# Mutational note on a nanobody interface with a phage tail assembly protein

## The target and its site

The target is a phage tail assembly protein from Streptosporangiaceae, a family of actinobacteria; the chain shown may be one domain of a larger protein. The binder is a nanobody, a single antibody domain that reaches its target mainly through three loops, CDR1 to CDR3. Every structure and every binding outcome below is inferred by computation, and none has been measured, so whether any of these designs binds is unknown. Both chains are numbered sequentially from their first residue.

Target sequence: MAKIHIGDDSVEFDLNHLPLHEGIALQKATGWRIKQLVEALQDGDMLAIAGLAWLALKRMGKDVTFADIESGVYPIDLASISVDVEEEPDPSLNGEAKTSPANA

Starting binder sequence: QVKLEESGGGLVQAGGSLRLSCAASGSFFLFFSMGWFRQAPGKEREFVADIRWNNGKTYYADSVKGRFTIYRDNYKNTVYLQMNSLKPEDTAVYYCNARNLLIRQDYWGQGTQVTVSS

Structure prediction before any mutation:
């Protein structure tokens, strides 16, 4: 399970288990279909990144529209967005983690 | 396609230093971690160090903490591992790893040999 941070706030986020209403909202806001979103993020598409941040902010309970992010009325520093995983780095090709460090 | 190219391995005397480099291409790496794992003969691959690309936060295995430093080049998609105070037990093939944290997908380099002689 990934955790998305925007500044000091964070929320769990899983693109593989996105609720339908969030998928619809994202598609309407950005034009990206969900299966294309991962590719757009890997390509550095700023609307895809803004969509991800927007859904995270909505899950955090912020009253922010996608237009607020696009216009800069709600400013987001790209450097303030980060992702953590709860899983520790896996040192094994077969997924065994017998020597993984405790920190992540 | 994500591509990783390691360099900087070699033979060094115990107590010496080496710097490994890993140049990455083929993606936007903002949501990636990048780092190093190592595998000695007959042992499982183990974590060494990584760095979160977006904020520079670093993580180290206890066995290398204080001796190894991971860092990135702000102008390149390149991560470095400065290895100081090397010991024979640091001998291993060192693999660059890039991990897309959003989808939990790993990419691996071909590995570079580090040999520390007494």
């Amino acid at each position: 399970m990934a955790k998305i941070h925007i500044g000091d706030d964070s929320v769990e986020f899983d693109l593989n288990h996105l609720p339908l209403h969030e998928g619809i909202a994202l598609q309407k806001a950005t034009g990206w279909r969900i299966k294309q979103l991962v590719e757009a993020l890997q390509d550095g598409d700023m609307l895809a990144i803004a969509g991800l941040a927007w859904l995270a902010l909505k899950r955090m309970g912020k009253d922010v529209t996608f237009a607020d992010i696009e216009s800069g009325v709600y400013p987001i520093d790209l450097a303030s967005i980060s992702v953590d995983v709860e899983e520790e780095p896996d040192p094994s090709l077969n997924g065994e983690a017998k020597t993984s460090p405790a920190n992540a | 396609q994500v591509k990783l190219e390691e360099s900087g391995g070699g033979l060094v005397q115990a107590g010496g230093s080496l710097r490994l480099s890993c140049a990455a291409s083929g993606s936007f790496f903002l949501f990636f971690s990048m780092g190093w794992f190592r595998q000695a003969p007959g042992k499982e691959r183990e974590f060494v160090a990584d760095i979160r690309w977006n904020n520079g936060k670093t993580y180290y295995a206890d066995s290398v903490k204080g001796r190894f430093t991971i860092y990135r080049d702000n102008y390149k998609n390149t991560v470095y591992l400065q290895m100081n105070s090397l010991k024979p037990e640091d001998t291993a093939v060192y693999y660059c790893n890039a991990r897309n944290l959003l989808i939990r997908q790993d990419y691996w380099g071909q590995g570079t040999q580090v040999t520390v002689s007494s």

The target's site combines a helical face (Val38, Leu41, Gln42, Ile49, Leu52), a strand running from Ile81 to Asp84, and a loop carrying Val85, Glu87 and Pro89. It is therefore greasy in the middle and acidic at one edge. In the starting model, the binder's Phe28 and Phe31 cover the helical face, its Arg52 forms a salt bridge with target Asp84, and its CDR3 lies over target Val83, Val85 and Glu87. Mutations, written as p.Arg104Lys, are always in the binder.

## CDR3 and the acidic edge

The first candidate carries p.Arg104Lys, in CDR3. Arg104 forms a salt bridge with target Glu87. The complex formed by the target and this variant is predicted to be about as tight as with the current lead, the starting design, which stays in place. No reliable arrangement is modelled for Lys104. Lysine keeps the positive charge, which may be why little changes.

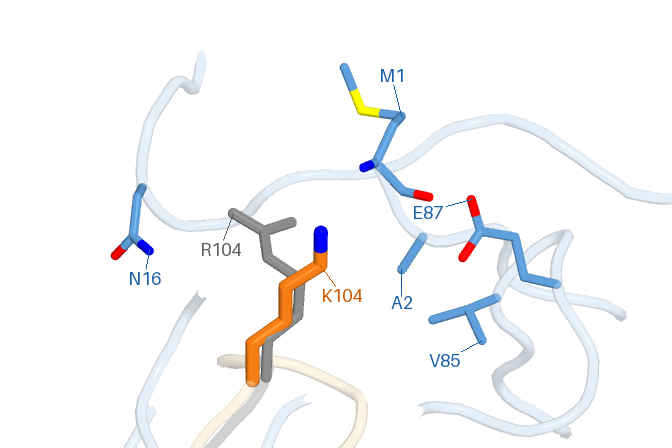
Close-up of p.Arg104Lys, with the old side chain in gray, the new one in orange, and target residues Met1, Ala2, Asn16, Val85 and Glu87 in blue. These views use one predicted model apiece and draw its polar contacts as dashes; a bond that most other predictions lack is treated as absent in the text.

The next candidate joins p.Arg52Met+p.Ile103Asn. In CDR2, Arg52 holds its salt bridge with target Asp84; in CDR3, Ile103 packs against target Val38. For this variant the predicted affinity shows a gain, and it becomes the current lead. Met52 now only packs on Asp84, while the backbone of Asn103 hydrogen-bonds to target Asn16. The pose shifts too: the binder's Phe32 reaches target Gln42, its Glu44 reaches Asn94, and its Leu102 pairs backbone to backbone with Leu15. Polar Asn103 may sit more easily beside Asn16, but the two mutations cannot be separated.

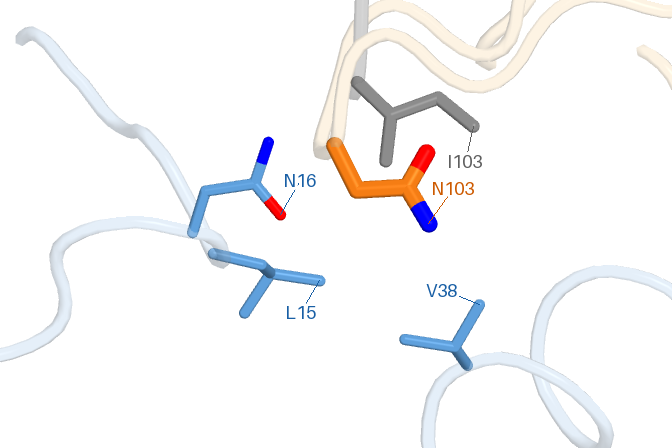
Close-up of p.Ile103Asn beside target residues Leu15, Asn16 and Val38.

## CDR1 and CDR3 over the helical face

Four mutations come together in p.Gly26Val+p.Phe28Ser+p.Leu102Ile+p.Asn103Tyr. Gly26 has no steady contact. Phe28 packs on target Gln42, Gly44 and Ile49 and pairs with Gln42 through its backbone. Leu102 packs on target Ile4, Leu15, Leu52 and Val83, and Asn103 keeps its backbone bond to Asn16. Built from the current lead, this variant is predicted to be a far weaker binder toward the target, so the lead stands. The model gives no dependable placement for the new residues. Replacing Phe28 with small, polar serine probably gives up greasy contact, though the other three changes may share the blame.

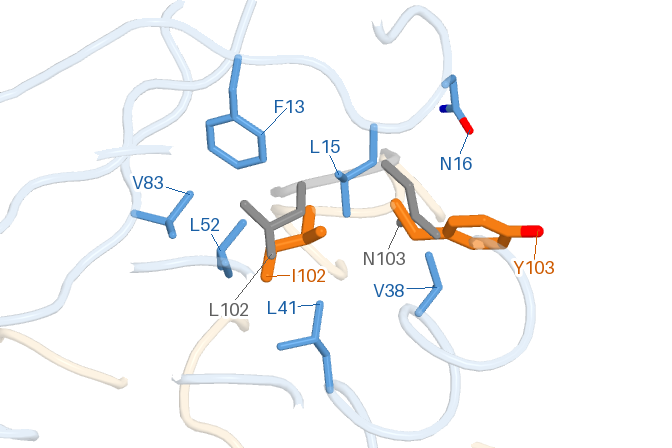
Close-up of p.Leu102Ile and p.Asn103Tyr, with target residues Phe13, Leu15, Asn16, Val38, Leu41, Leu52 and Val83.

Another candidate pairs p.Phe28Ile+p.Tyr59Glu. Phe28 has the contacts just described; Tyr59, in CDR2, hydrogen-bonds through its side chain to the backbone of target Val85 and packs on Pro89. With the current lead as the baseline, the pair is predicted to lower affinity for the target, and it is not carried forward. The modelled complex is too uncertain to assign new contacts. One plausible cause is repulsion, since Glu59 would bring negative charge near target Glu87 and Glu88, but the loss of an aromatic ring at position 28 may matter as well.

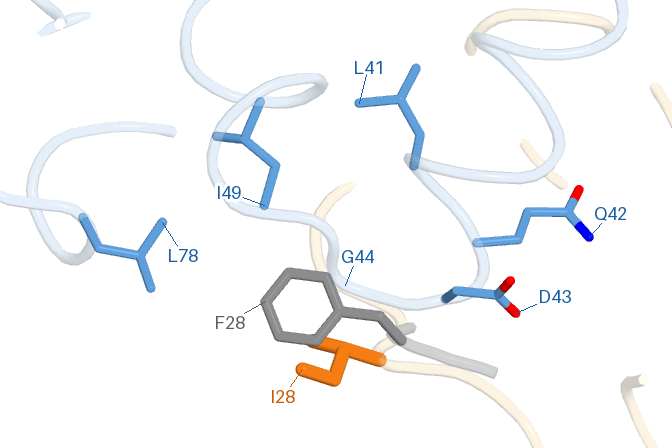
Close-up of p.Phe28Ile, laid onto the earlier design's pose, with target residues Leu41, Gln42, Asp43, Gly44, Ile49 and Leu78.

## CDR1 and CDR2 along the strand

The following candidate is p.Phe31Val+p.Asn54Ile. Phe31, in CDR1, packs on target Ile49, Leu52 and Val83. Asn54, in CDR2, packs on Ser82 and Val83 and hydrogen-bonds through its side chain to the backbone of Val83. The complex formed with this variant is likely much looser than with the current lead, which is kept. No trustworthy contacts emerge for Val31 or Ile54. Valine is smaller than phenylalanine and isoleucine cannot replace asparagine's side-chain hydrogen bond, so either change could contribute.

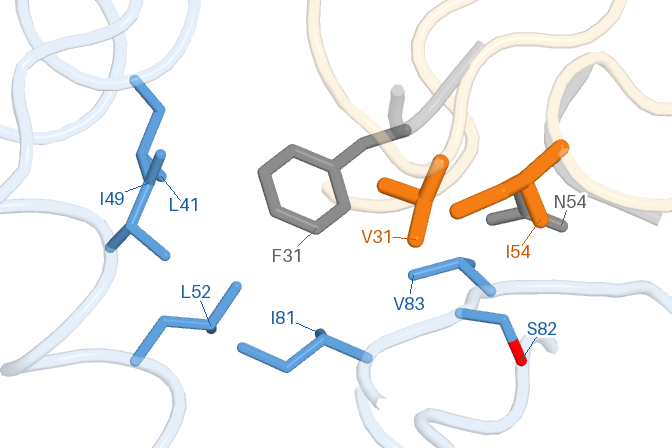
Close-up of p.Phe31Val and p.Asn54Ile, laid onto the earlier design's pose, with target residues Leu41, Ile49, Leu52, Ile81, Ser82 and Val83.

In p.Leu30Ile+p.Asp106Glu, the CDR1 residue Leu30 grazes target Leu78 and Ile81, and the CDR3 residue Asp106 has no steady target contact. The predicted affinity shows a loss, and the lead is unchanged. The variant's pose is not settled enough to read. Both substitutions are conservative, and the contacts do not explain the result.

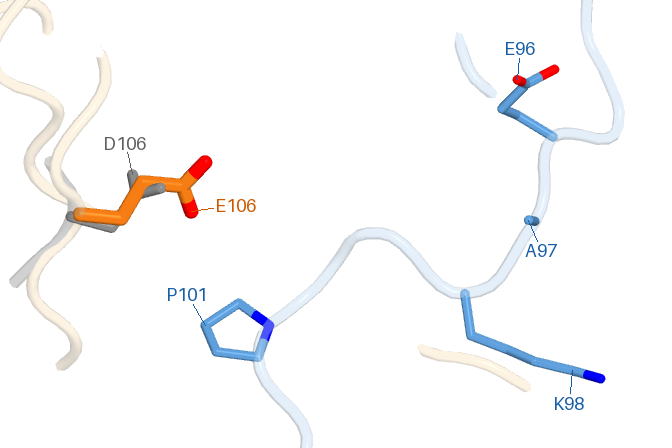
Close-up of p.Asp106Glu, with target residues Glu96, Ala97, Lys98 and Pro101.

The candidate p.Asn55Gly+p.Asn103Thr alters CDR2 and CDR3. Asn55 hydrogen-bonds to target Asp84, and the backbone of Asn103 bonds to Asn16. Built from the current lead, the variant is predicted to be neither stronger nor weaker toward the target, and the lead remains. Gly55 loses its contact, whereas Thr103 keeps the backbone bond and also packs on target Val38. Elsewhere, the binder's Phe31 reaches Leu41 and its Tyr59 reaches Val85, while Glu44 lets go of Asn94. These gains may offset the lost hydrogen bond.

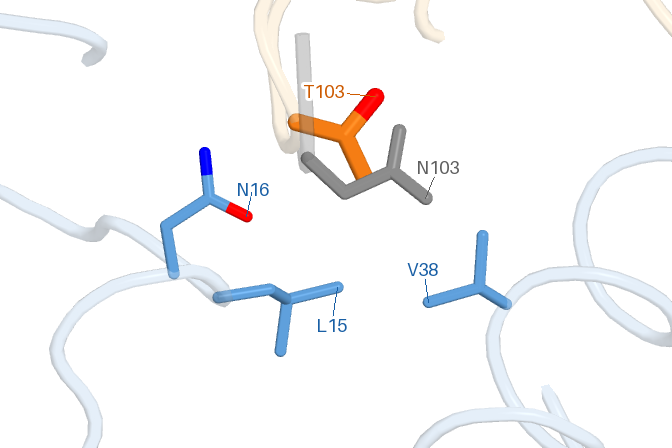
Close-up of p.Asn103Thr, with target residues Leu15, Asn16 and Val38.

Next is p.Ser27Leu+p.Phe28Thr+p.Phe31Leu+p.Lys57Val. Ser27 hydrogen-bonds through its side chain to the backbone of target Gln42; Phe28 and Phe31 cover the helical face; Lys57 skims Val85. With the current lead as the baseline, this set is predicted to lower affinity for the target by a large margin, and it is dropped. None of the four new residues can be placed with confidence. Losing two aromatic side chains from a greasy surface is a likely factor, although no single mutation can be held responsible.

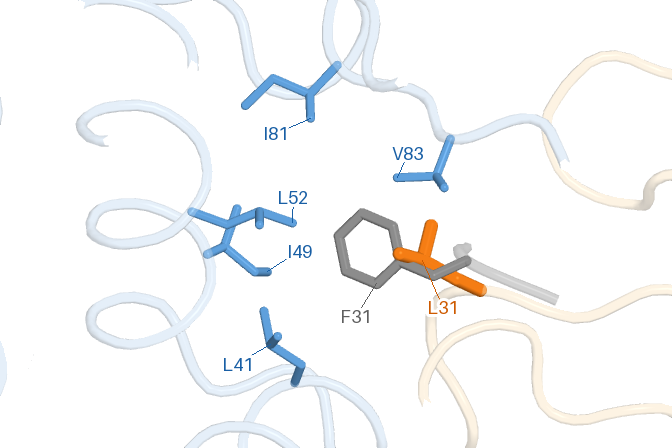
Close-up of p.Phe31Leu, with target residues Leu41, Ile49, Leu52, Ile81 and Val83.

The candidate p.Asn54Phe+p.Asn55Gly+p.Arg99Lys+p.Asn103Thr changes two CDR2 and two CDR3 residues. Asn54 lies on target Ser82 and Val83, Asn55 bonds to Asp84, Arg99 has no steady contact, and Asn103 bonds to Asn16 through its backbone. The complex formed with this variant is likely much looser than with the current lead, which holds its place. Its contacts cannot be read reliably. Since p.Asn55Gly+p.Asn103Thr alone is predicted to be neutral, suspicion falls on Phe54, Lys99 or their combination with the rest; phenylalanine lacks asparagine's polar group.

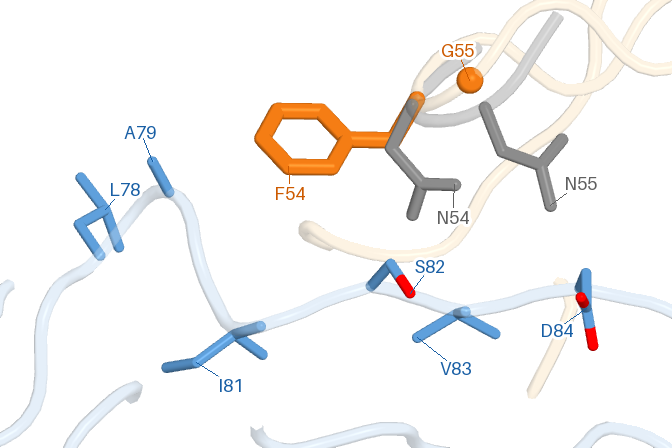
Close-up of p.Asn54Phe and p.Asn55Gly, laid onto the earlier design's pose, with target residues Leu78, Ala79, Ile81, Ser82, Val83 and Asp84.

## CDR3 charges and the greasy centre

In p.Arg99Tyr+p.Arg104Met, Arg99 has no steady target contact, and Arg104 in the current lead forms a salt bridge with target Asp14. The predicted affinity shows a large loss, and the lead is retained. Neither new side chain has a firm modelled position. Both changes remove positive charge near an acidic target, and uncharged Met104 cannot form a salt bridge, which may account for some of the drop.

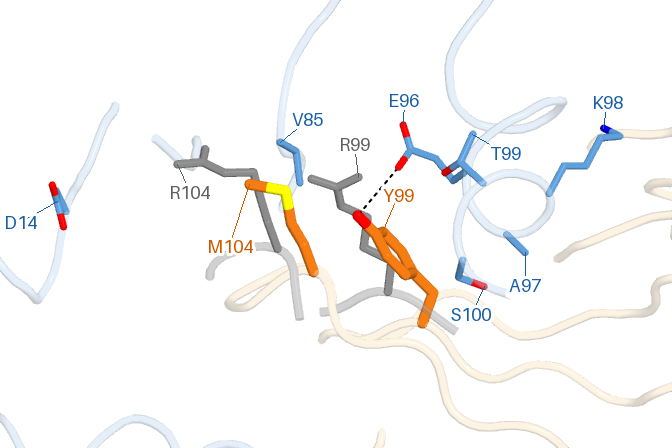
Close-up of p.Arg104Met and p.Arg99Tyr, with target residues Asp14, Val85, Glu96, Ala97, Lys98, Thr99 and Ser100.

The candidate p.Phe31Leu+p.Leu102Phe changes two greasy residues. Phe31 packs on target Ile49, Leu52 and Val83, while Leu102 packs on Ile4, Leu15, Leu52 and Val83 and pairs with the backbone of Leu15. Built from the current lead, the variant is predicted to be a much weaker binder toward the target and goes no further. The new packing is unresolved. Both replacements stay greasy, so side-chain size is the likelier issue.

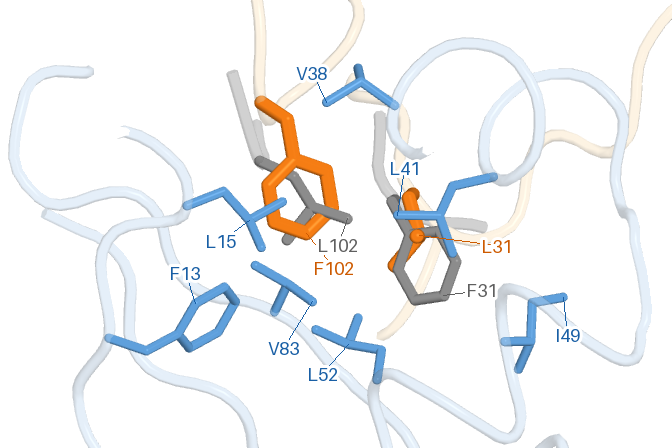
Close-up of p.Leu102Phe and p.Phe31Leu, with target residues Phe13, Leu15, Val38, Leu41, Ile49, Leu52 and Val83.

In p.Asn54Val+p.Leu102Tyr, Asn54 has its side-chain bond to the backbone of target Val83, and Leu102 the greasy contacts just listed. With the current lead as the baseline, this pair is predicted to lower affinity for the target greatly, so the lead persists. No stable picture of the new contacts is available. Valine cannot make asparagine's hydrogen bond, and tyrosine is bulkier and more polar than leucine; the effects are not separated.

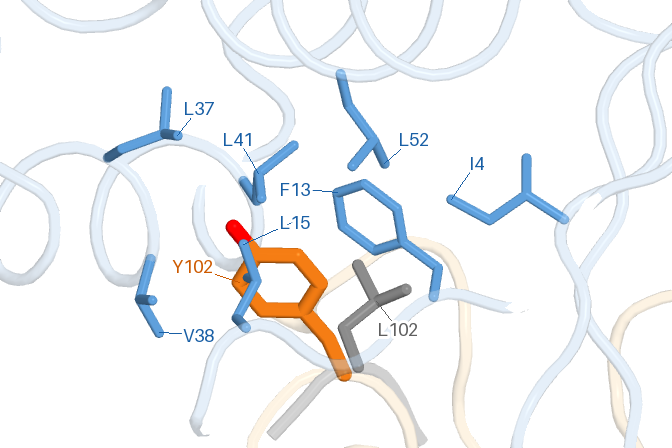
Close-up of p.Leu102Tyr, laid onto the earlier design's pose, with target residues Ile4, Phe13, Leu15, Leu37, Val38, Leu41 and Leu52.

## CDR1 and CDR2 from Leu78 to Pro89

The single mutation p.Leu30Asn returns to CDR1, where Leu30 only grazes target Leu78 and Ile81. The complex formed with this variant is likely tighter than with the current lead, and it takes over as lead. Asn30 itself has no steady contact at this stage. The pose shifts, the side chain of the binder's Lys57 gains a hydrogen bond to the backbone of Val85, and Glu44 loses Asn94. These modest changes do not fully explain the gain.

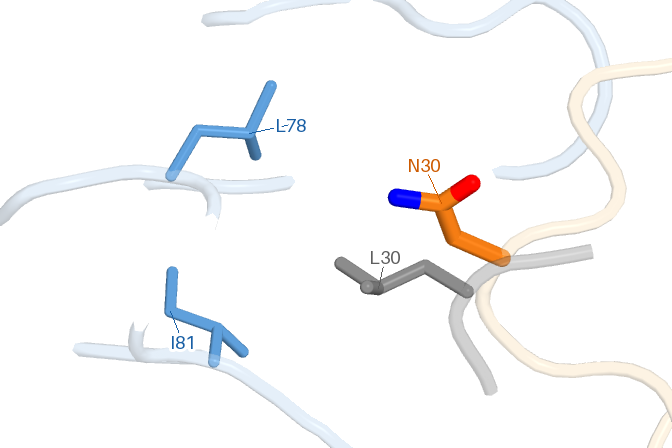
Close-up of p.Leu30Asn, with target residues Leu78 and Ile81.

The candidate p.Ser27Met+p.Met52Arg+p.Tyr59Trp+p.Tyr107Asp starts from that lead. Ser27 hydrogen-bonds to the backbone of target Gln42, Met52 packs on Asp84, Tyr59 bonds to the backbone of Val85 and packs on Glu87, and Tyr107 bonds to Gln42. The predicted affinity shows a gain, and the variant becomes the current lead. Arg52 restores the salt bridge with Asp84 and adds side-chain bonds to the backbones of Val85 and Glu87. Trp59 packs on Glu88 and Pro89, while Met27 and Asp107 merely skim Gln42. As the pose shifts, the side chain of Asn30 bonds to the backbones of Ala79 and Ile81, and Val2 packs on Gln42; the earlier bonds of Asn55, Lys57 and Leu102 disappear. Opposite charges at Arg52 and Asp84 offer a plausible reason, but the four mutations are not isolated.

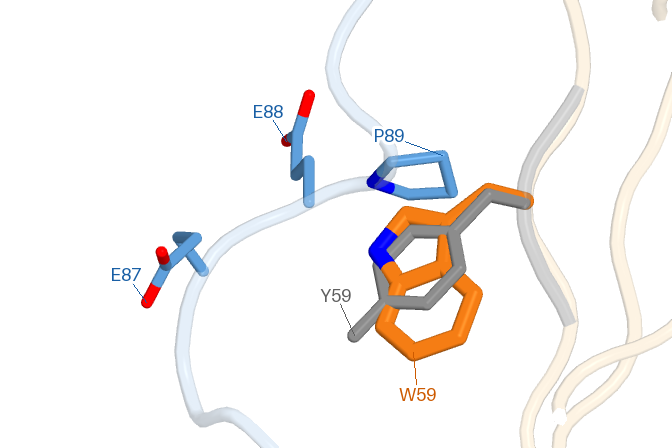
Close-up of p.Tyr59Trp, the old binder laid onto the new pose, with target residues Glu87, Glu88 and Pro89.

Next comes p.Trp53Tyr+p.Asp107Phe. Trp53, in CDR2, has no steady target contact, and Asp107, in CDR3, grazes Gln42. Built from the current lead, the variant is predicted to be the stronger binder toward the target, and it is carried forward. The side chain of Tyr53 bonds to the backbone of Ala79 and packs on Ser82, and Phe107 packs on Gln42. Asn30 exchanges its bond at Ala79 for one at Leu78, and Asn54 leaves Ser82. Tyrosine's hydroxyl and phenylalanine's larger surface may both help.

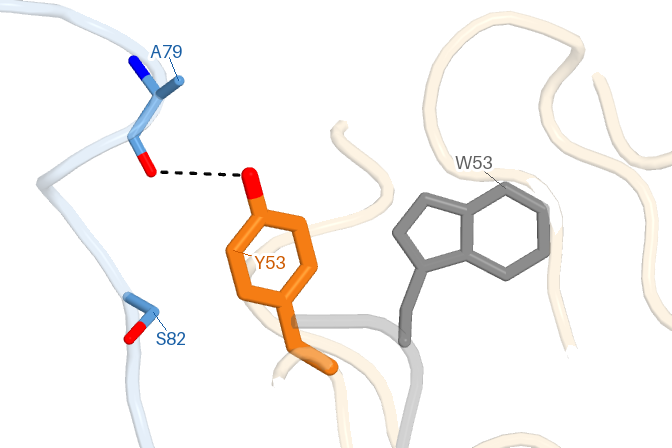
Close-up of p.Trp53Tyr, with target residues Ala79 and Ser82.

The single mutation p.Asn30Leu revisits CDR1. Asn30 now bonds through its side chain to the backbones of target Leu78 and Ile81, packs on Ser82, and pairs backbone to backbone with Val83. With the current lead as the baseline, this mutation is predicted to lower affinity for the target by a large margin, and Asn30 is kept. Leu30 only brushes Ile81, Ser82 and Val83. The pose shifts: Leu102 gains Ile4 and Leu15, but Phe31 loses Ile81 and Ser82, and Val2 loses Gln42. Leucine's side chain cannot hydrogen-bond, which fits the loss.

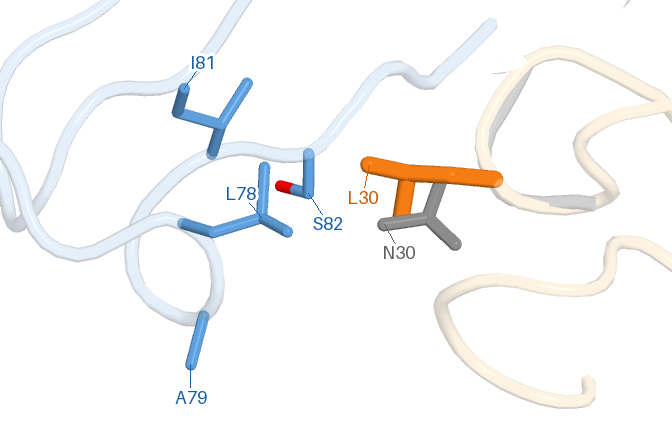
Close-up of p.Asn30Leu, with target residues Leu78, Ala79, Ile81 and Ser82.

## CDR1 beside Gln42 and Asp43

The candidate p.Gly26His+p.Met27Ile changes the start of CDR1, where Gly26 brushes target Gln42 and Asp43 and Met27 brushes Gln42. The complex formed with this variant is likely tighter than with the current lead, and it replaces that lead. His26 hydrogen-bonds to Asp43 and packs on it, while Ile27 still only brushes Gln42. The new polar contact at His26 is the more visible change, though the pair is not separated.

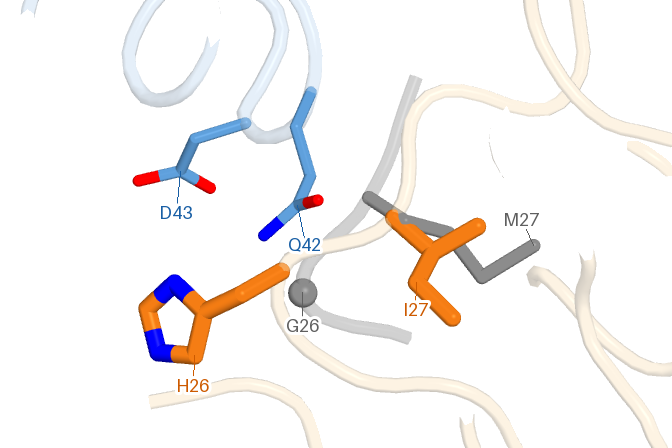
Close-up of p.Gly26His and p.Met27Ile, with target residues Gln42 and Asp43.

## The final design and what this target wants from a binder

This last variant is the overall best, and its predicted affinity is far above that of the starting design.

Final binder sequence: QVKLEESGGGLVQAGGSLRLSCAASHIFFNFFSMGWFRQAPGKEREFVADIRYNNGKTWYADSVKGRFTIYRDNYKNTVYLQMNSLKPEDTAVYYCNARNLLNRQDFWGQGTQVTVSS

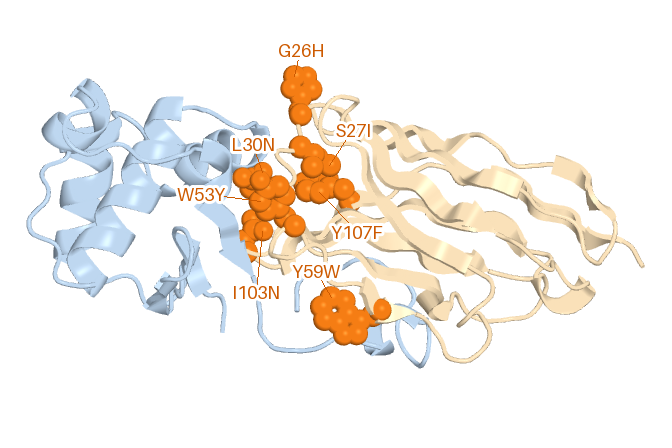
The whole final complex, with the target in pale blue, the binder in pale orange, and the side chains that differ from the start as orange spheres.

The predictions favor a greasy centre framed by polar and charged contacts. In the binder's CDR1, Phe28 and Phe31 cover target Ile49, Leu52 and their neighbours. Every smaller replacement tried at either position sits in a weaker variant, though always alongside other mutations. Leu102 in CDR3 follows the same pattern: isoleucine, phenylalanine and tyrosine all appear only in weaker combinations.

The clearest lesson is at position 30, where single mutations in both directions favor asparagine over leucine; in the final model it bonds to the strand at Ile81 and Val83. Nearby, a polar Asn54 looks preferable to valine, isoleucine or phenylalanine, and Tyr53 appears useful, but neither position is tested alone.

Along the acidic edge, Arg52 suits target Asp84, with the caveat that methionine there also appears in an improved pair. At position 59, a large aromatic residue beside Pro89 seems a better choice than glutamate, which adds negative charge near Glu87 and Glu88. At position 104, lysine serves about as well as arginine, while methionine appears only in a much weaker pair.

His26 is a promising partner for target Asp43. Positions 27, 103 and 107 remain less certain, since their changes always come in company. Overall, the predictions advise against shrinking the central aromatics, placing a purely greasy side chain at position 30, or adding negative charge beside the acidic loop.